Tuning a minibinder against a Bifidobacterium sulfatase/phosphatase domain-containing protein

The target is a sulfatase/phosphatase domain-containing protein from Bifidobacterium, or possibly one domain of it.

Target sequence: MQGVSLLPRITGLSDAQVRDAFYYRYYEHDDHMHHVWAHYGLVTERYKLIYYYADGLGLANAGDVTYPPEWELFDTDEDPHELHSVYFDPRYRQVREQLKERLLELQHALGDVPYERPTPAQRAKLIGKR

Starting binder sequence: DLDDLRYEVRVRDLPDGGRIIDFFFPREDIAARIVRFPDGRYRLEVEDSHGNVVVGEADADASDERVLRRLRRMIRFALDFFRAHR

Folding the sequences together gives this model.
Amino acid sequence: MQGVSLLPRITGLSDAQVRDAFYYRYYEHDDHMHHVWAHYGLVTERYKLIYYYADGLGLANAGDVTYPPEWELFDTDEDPHELHSVYFDPRYRQVREQLKERLLELQHALGDVPYERPTPAQRAKLIGKR
Amino acid sequence: DLDDLRYEVRVRDLPDGGRIIDFFFPREDIAARIVRFPDGRYRLEVEDSHGNVVVGEADADASDERVLRRLRRMIRFALDFFRAHR
């Protein structure tokens, strides 16, 4: 407990930097041409927060196999090619929390909601069976 | 950068004082929109033909140049990501 490492902390975003963020959503899950999982996220000048919900939701041109959801966070100043997620890096906890809060705000403003895995009954409705 | 893209633009002034500016990029098959609300706030939208979306906001005190710069960034994101993954 005494002598805890003083690893450098990453400074959080200002209110203006958070307000500058934009939301995006990519619906085309793992089709046979693209092999990219369905996801949504938040982009700022420095950071990209991504939630791969990995579910085609019965949409046209979307794969029907679901995968475990995954969060990623990239610091594009330090990692411009987005090769190493820092989502679980304790130095980025404040940034992660700020971005996840803003993501929910923008999703709500658009009438979107966080992904929840459909129940079997909900999934049957998505693929057009009753 | 928009300077290297061909696009059509349509501007509509609304009776409540709002304004809508639509950009259509036929070669890239994307559309962008600036919504200026009567209170001066902005909403920025980009959408491809598959329903994939990019959405952002700007405060009422943002300059026109800052709003356009933000939209340009969102359009570049859509081109780099949505088109390349299609």
């Amino acid at each position: 407990m005494q002598g805890v490492s003083l690893l450098p902390r990453i400074t959080g975003l200002s209110d203006a930097q958070v307000r500058d963020a934009f939301y995006y959503r990519y619906y085309e899950h793992d089709d046979h041409m693209h092999h990219v999982w369905a996801h949504y996220g938040l982009v700022t000048e420095r950071y990209k927060l991504i939630y791969y919900y990995a579910d085609g939701l019965g949409l046209a041109n979307a794969g029907d196999v679901t995968y475990p959801p995954e969060w990623e966070l990239f610091d594009t100043d330090e990692d411009p090619h987005e090769l190493h997620s820092v989502y679980f890096d304790p130095r980025y906890r404040q940034v992660r929390e700020q971005l996840k809060e803003r993501l929910l705000e923008l999703q709500h403003a658009l009438g979107d909601v966080p992904y929840e895995r459909p129940t079997p009954a909900q999934r049957a409705k998505l693929i057009g069976k009753r | 950068d928009l300077d290297d893209l061909r696009y059509e633009v349509r501007v509509r002034d609304l009776p409540d004082g709002g304004r809508i500016i639509d950009f259509f990029f036929p070669r890239e098959d994307i559309a962008a929109r600036i919504v200026r609300f009567p209170d001066g706030r902005y909403r920025l939208e980009v959408e491809d033909s598959h329903g994939n979306v990019v959405v952002g906001e700007a405060d009422a005190d943002a300059s026109d140049e800052r709003v356009l710069r933000r939209l340009r960034r969102m359009i570049r994101f859509a081109l780099d990501f949505f088109r390349a993954h299609r």

Every structure here is predicted, and every verdict on binding is computed from those structures rather than measured.

Q: Binder M74, on a helix, rests against target F22, while R86, at the chain's end, touches target H34 and hydrogen-bonds to it through the backbone. Do M74Q and R86Q make a weaker binder?

A: Yes, a weaker one is predicted, so the starting design remains the current lead. Q74 still meets target F22 and Q86 keeps only the hydrogen bond, while contacts with target H39, T44 and R102 disappear elsewhere. A polar amide probably suits the aromatic ring less well than methionine, though either mutation could be responsible.

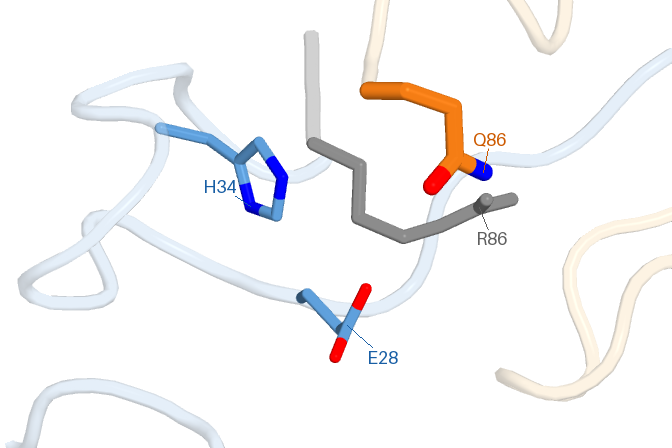
R86Q is shown near target E28 and H34, with the old side chain gray, the new one orange and target residues blue. These views use one predicted model apiece and draw its polar contacts as dashes; the text goes by what most predictions agree on, which may be fewer bonds.

Q: Binder R66 has no lasting contact, whereas F77 nestles among target F22, Y24, V43 and K48. Do R66L and F77M compromise recognition?

A: Yes, predicted recognition suffers. L66 makes no lasting contact either, and M77 keeps three partners but loses target K48. A flexible methionine may fill this largely hydrophobic patch less well than a flat ring.

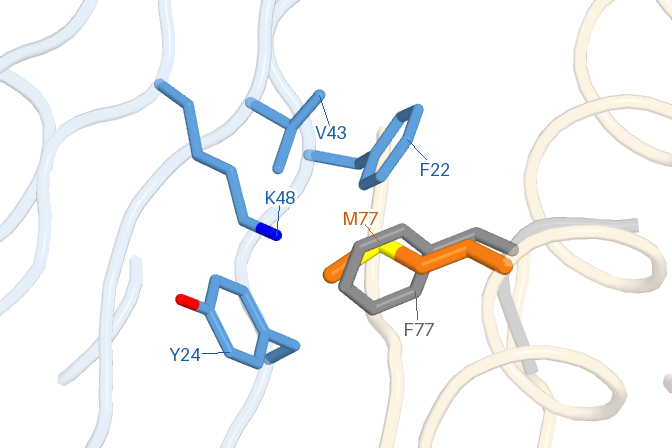
F77M is shown among target F22, Y24, V43 and K48.

Q: On a binder strand, N52 lies against target Y26 and hydrogen-bonds to target E28 and the Y27 backbone, while V54 touches target F22. Do N52R and V54A help, hurt or make no difference?

A: They hurt in the model. R52 gains a salt bridge to target E28 but loses the backbone bond, and binder H50 lets go of E28. A54 still reaches target F22. The new charge pair apparently cannot offset the lost hydrogen bonds, the smaller side chain at 54, or both.

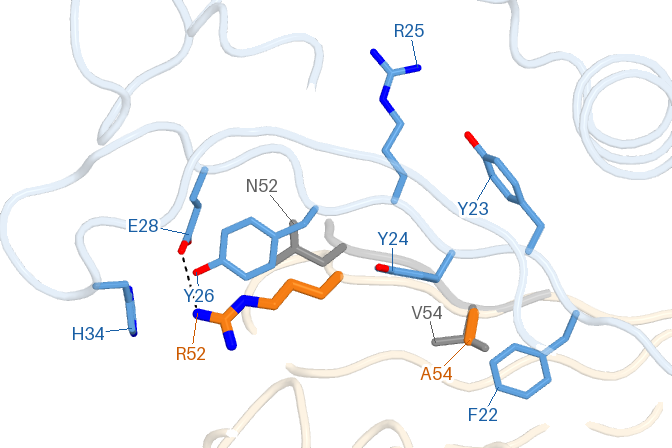
N52R and V54A are shown beside target F22 through Y26, E28 and H34.

Q: Binder V54 touches target F22, and E57 pairs with target R102 while leaning on target L106. Would V54F with E57Q weaken binding?

A: Yes, predicted binding is far weaker. The variant cannot be placed reliably on the target, so there are no new contacts to read. Crowding by the larger ring and loss of the charge pair are both possible causes.

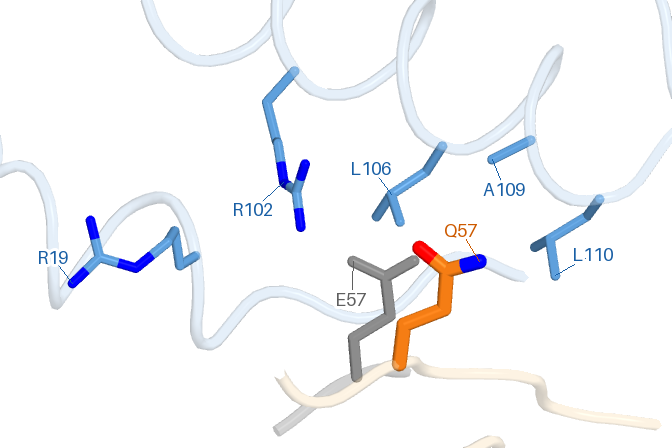
E57Q is shown with target R19, R102, L106, A109 and L110.

Q: On the binder helix, R66 has no steady partner and R73 hydrogen-bonds to the backbone of target T44. Do R66H and R73W impair recognition?

A: No, predicted recognition improves, and this variant becomes the current lead. H66 hydrogen-bonds to target D20, W73 spreads over target F22, V43, T44 and E45, and binder R70 adds a bond to the target D20 backbone. The broad indole plausibly buries more hydrophobic surface, although its effect is not isolated.

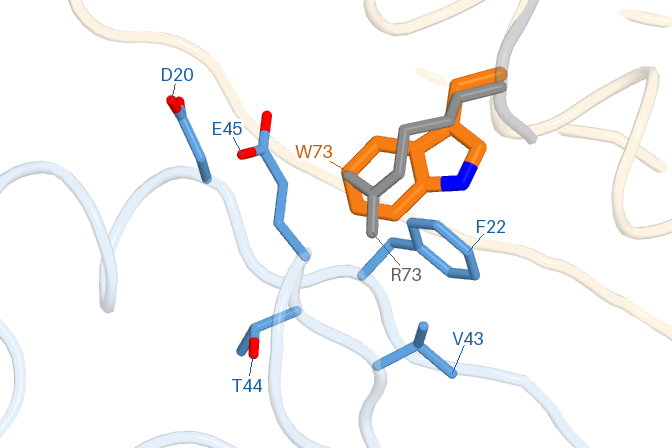
R73W is shown with target D20, F22, V43, T44 and E45.

Q: Binder H66 now bonds to target D20, and F77 sits on target F22, Y24 and V43. How would you rate H66G with F77L: helpful, harmful or neutral?

A: Very harmful, by prediction, and no trustworthy binding arrangement emerges to explain it. Glycine may loosen the helix, and leucine may be a poor substitute for the ring.

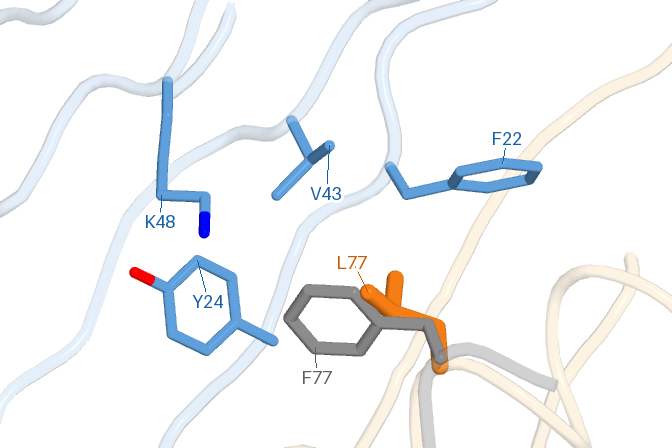
F77L is shown among target F22, Y24, V43 and K48.

Q: Binder R70 holds target D20 by a salt bridge and a bond to its backbone, and F82 lies on target Y26. Is the binder weaker with R70E and F82Y?

A: Yes, it is expected to be weaker. Y82 keeps its contact, but E70 loses target D20 and only grazes target A21. Placing an acid where a positive charge served the aspartate is the likelier cause.

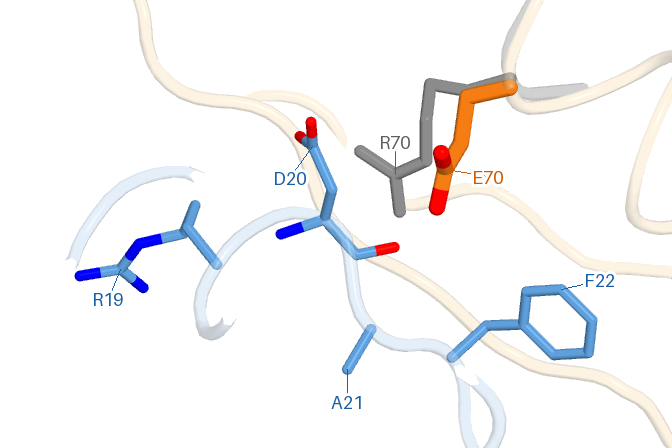
R70E is shown near target R19, D20, A21 and F22.

Q: Binder loop residue D59 forms a salt bridge with target R19, and F77 covers target F22, Y24 and V43. Does recognition suffer with D59N and F77Y?

A: Yes, modelled recognition declines. Y77 keeps those neighbors and adds a hydrogen bond to target K48, while N59 touches target R19 without the salt bridge. The lost charge pair may outweigh the new bond, or the hydroxyl may be costly to bury.

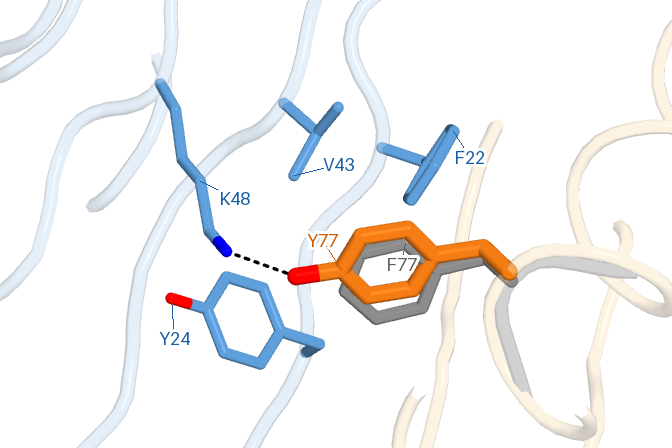
F77Y is shown among target F22, Y24, V43 and K48.

Q: Binder H66 bonds to target D20, and the backbone of R86 bonds to target H34. Are H66S and R86E a gain, a loss or neutral?

A: About neutral in the prediction, and the current lead stays. Neither new residue holds a steady contact, which suggests that both bonds are dispensable and that W73 supplies much of the earlier gain.

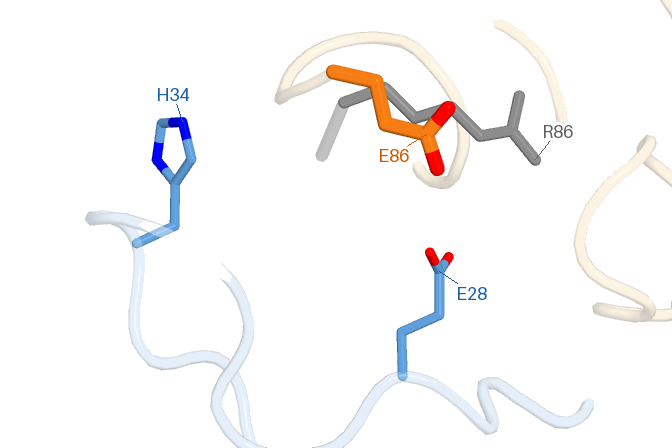
R86E is shown near target E28 and H34.

Q: Binder V55 pairs backbone to backbone with target Y23 and touches target L110, while G56 just brushes target A21 and F22. Might V55F and G56A make a weaker binder?

A: Not weaker; the variant is predicted to be far stronger and becomes the current lead. F55 keeps the backbone bond and reaches target Y23, L106, A109 and L110, while A56 settles against target F22. Fuller hydrophobic packing on both faces of the strand seems to outweigh the loss of binder E57's salt bridge to target R102.

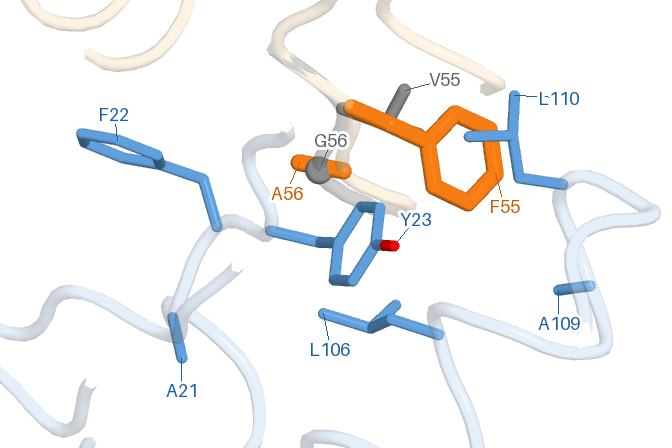
V55F and G56A are shown with target A21, F22, Y23, L106, A109 and L110.

Q: Binder F55 now spans target Y23, L106, A109 and L110, and F77 spans target F22, Y24 and V43. Do F55L and F77V compromise recognition?

A: Yes, predicted recognition falls sharply. L55 retains its backbone bond but packs only against target L110, and V77 reaches only target F22. Both are still hydrophobic, so size and shape probably matter at one or both sites.

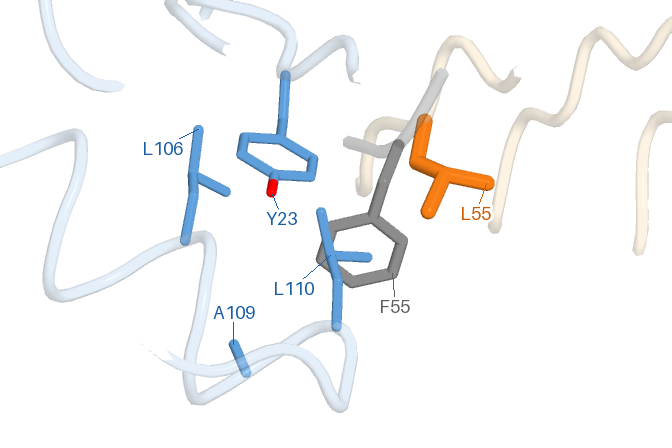
F55L is shown with target Y23, L106, A109 and L110.

Q: The binder's own E45 has no regular partner, and R86 currently forms a salt bridge with target E28. Do E45A and R86S help, hurt or change little?

A: They change predicted binding little, and neither is kept. Neither A45 nor S86 engages the target steadily, and binder R43 loses a bond to the target A109 backbone. The last residue again appears to contribute little.

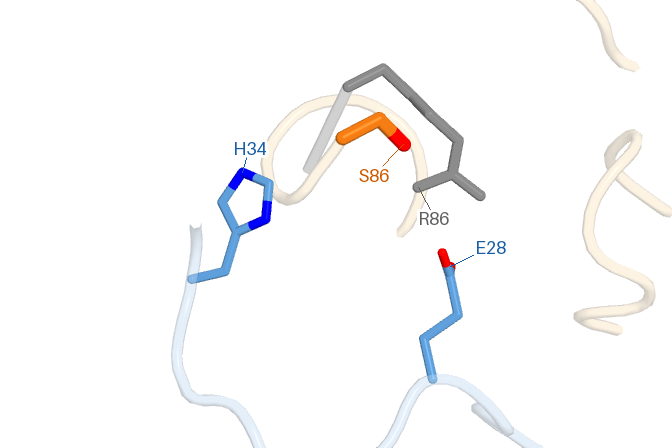
R86S is shown near target E28 and H34.

Q: Binder F81, on the helix, contacts target Y24, Y26 and H39, while R83 in the following loop has no stable contact. Do F81N and R83M weaken the binder?

A: No, predicted binding is stronger, and this variant becomes the current lead. N81 hydrogen-bonds to target K48, M83 finds no steady partner, and binder F82 gains a contact with target Y24. The smaller, polar residue may satisfy the lysine while making room for the neighboring ring, though a contribution from M83 cannot be excluded.

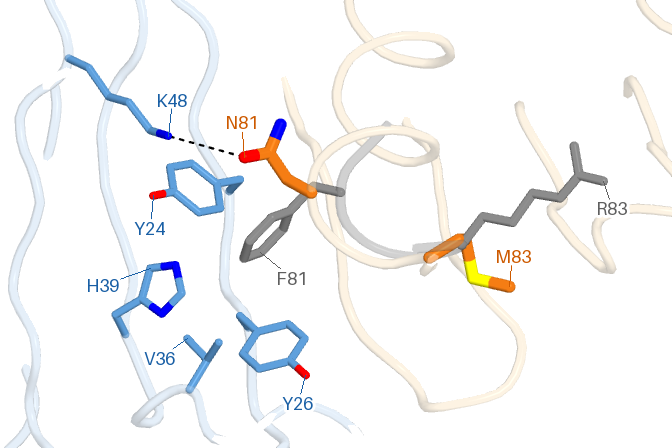
F81N and R83M are shown with target Y24, Y26, V36, H39 and K48.

Q: Binder N52 touches target Y26 and bonds to target E28 and the Y27 backbone, while D59 pairs with target R19. Is recognition impaired by N52W and D59N?

A: Yes, severely in the model. W52 keeps only the contact with target Y26, binder H50 releases target E28, and N59 loses the salt bridge. A new backbone bond between binder G51 and target Y27 apparently cannot replace these polar links.

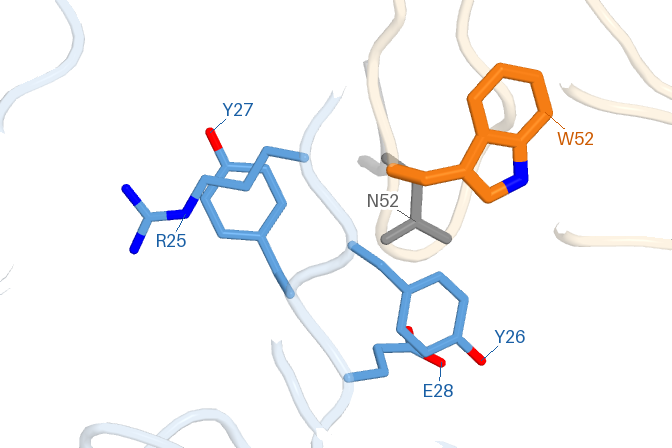
N52W is shown beside target R25, Y26, Y27 and E28.

Q: Binder V53 shares a backbone hydrogen bond with target R25, and F82 rests on target Y24 and Y26. Would you call V53G with F82R helpful, harmful or neutral?

A: Strongly harmful to computed binding. G53 keeps the backbone bond, but R82 has no lasting contact and binder F55 loses target L106 and A109. Glycine may slacken the strand while arginine gives up aromatic packing, and a new salt bridge from binder E47 to target R25 does not rescue the variant.

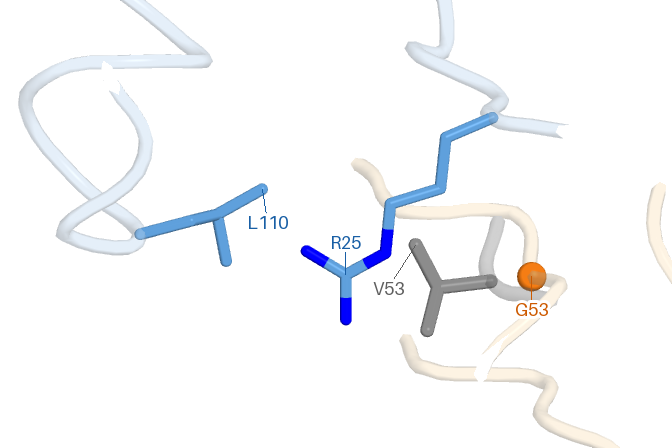
V53G is shown with target R25 and L110.

Q: Binder D48 sits near the like charge of target E28, and F77 lies among target F22, Y24, V43 and K48. Do D48E and F77E give a weaker binder?

A: Yes, a far weaker one is predicted. E48 leaves the like charges close, and E77 touches only target F22. Binder H50 and N81 lose their hydrogen bonds, and F82 loses target Y24. Putting a charge into the hydrophobic patch is probably the larger cost.

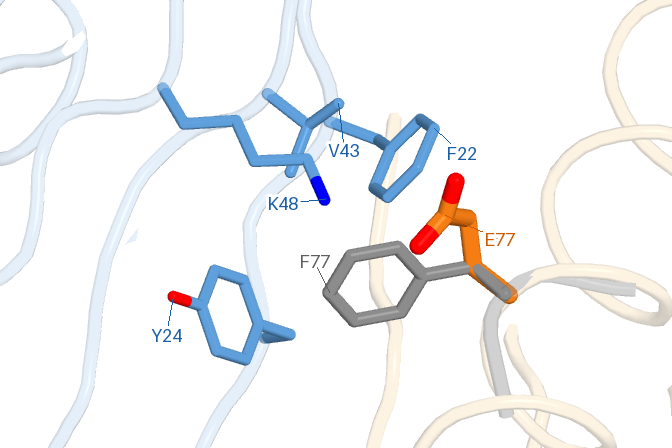
F77E is shown among target F22, Y24, V43 and K48.

The best design overall carries V55F, G56A, R66H, R73W, F81N and R83M, and is predicted to bind far better than the start.

Final binder sequence: DLDDLRYEVRVRDLPDGGRIIDFFFPREDIAARIVRFPDGRYRLEVEDSHGNVVFAEADADASDEHVLRRLRWMIRFALDNFMAHR

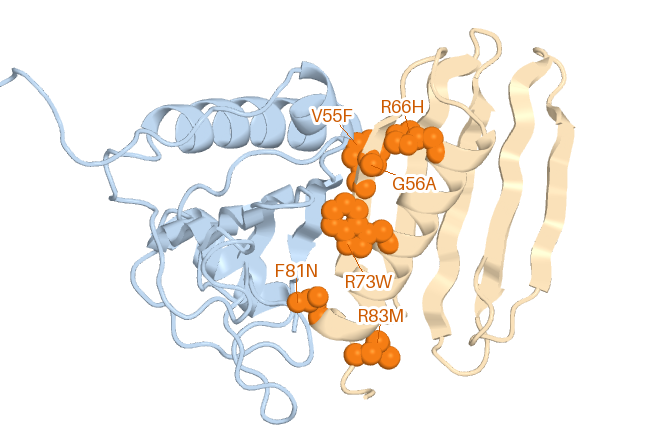
The whole final complex is shown with the target pale blue, the binder pale orange and the side chains that differ from the start as orange spheres.

The predictions favor a binder strand that pairs with the backbone of target Y23 and R25, flanked by well-fitted hydrophobic side chains. On the binder, that means phenylalanine at 55 facing target L106, A109 and L110, with valine at 54 and alanine at 56 against target F22. Binder W73, M74, F77 and F82 cover the patch formed by target F22, Y24, Y26 and V43.

Around that core, they favor matched polar partners: binder H50 and N52 for target E28, D59 for target R19, R70 for target D20, and N81 for target K48. Binder positions 45 and 86 appear tolerant, and 66 accepts serine.

Since the mutations come in pairs, blame on any one is an inference. Still, every variant replacing binder F77 fares worse in the predictions, which also argue against bulky residues at 52, glycine in the strand or helix, smaller side chains in the hydrophobic core, and removing or reversing the charges at 59 and 70.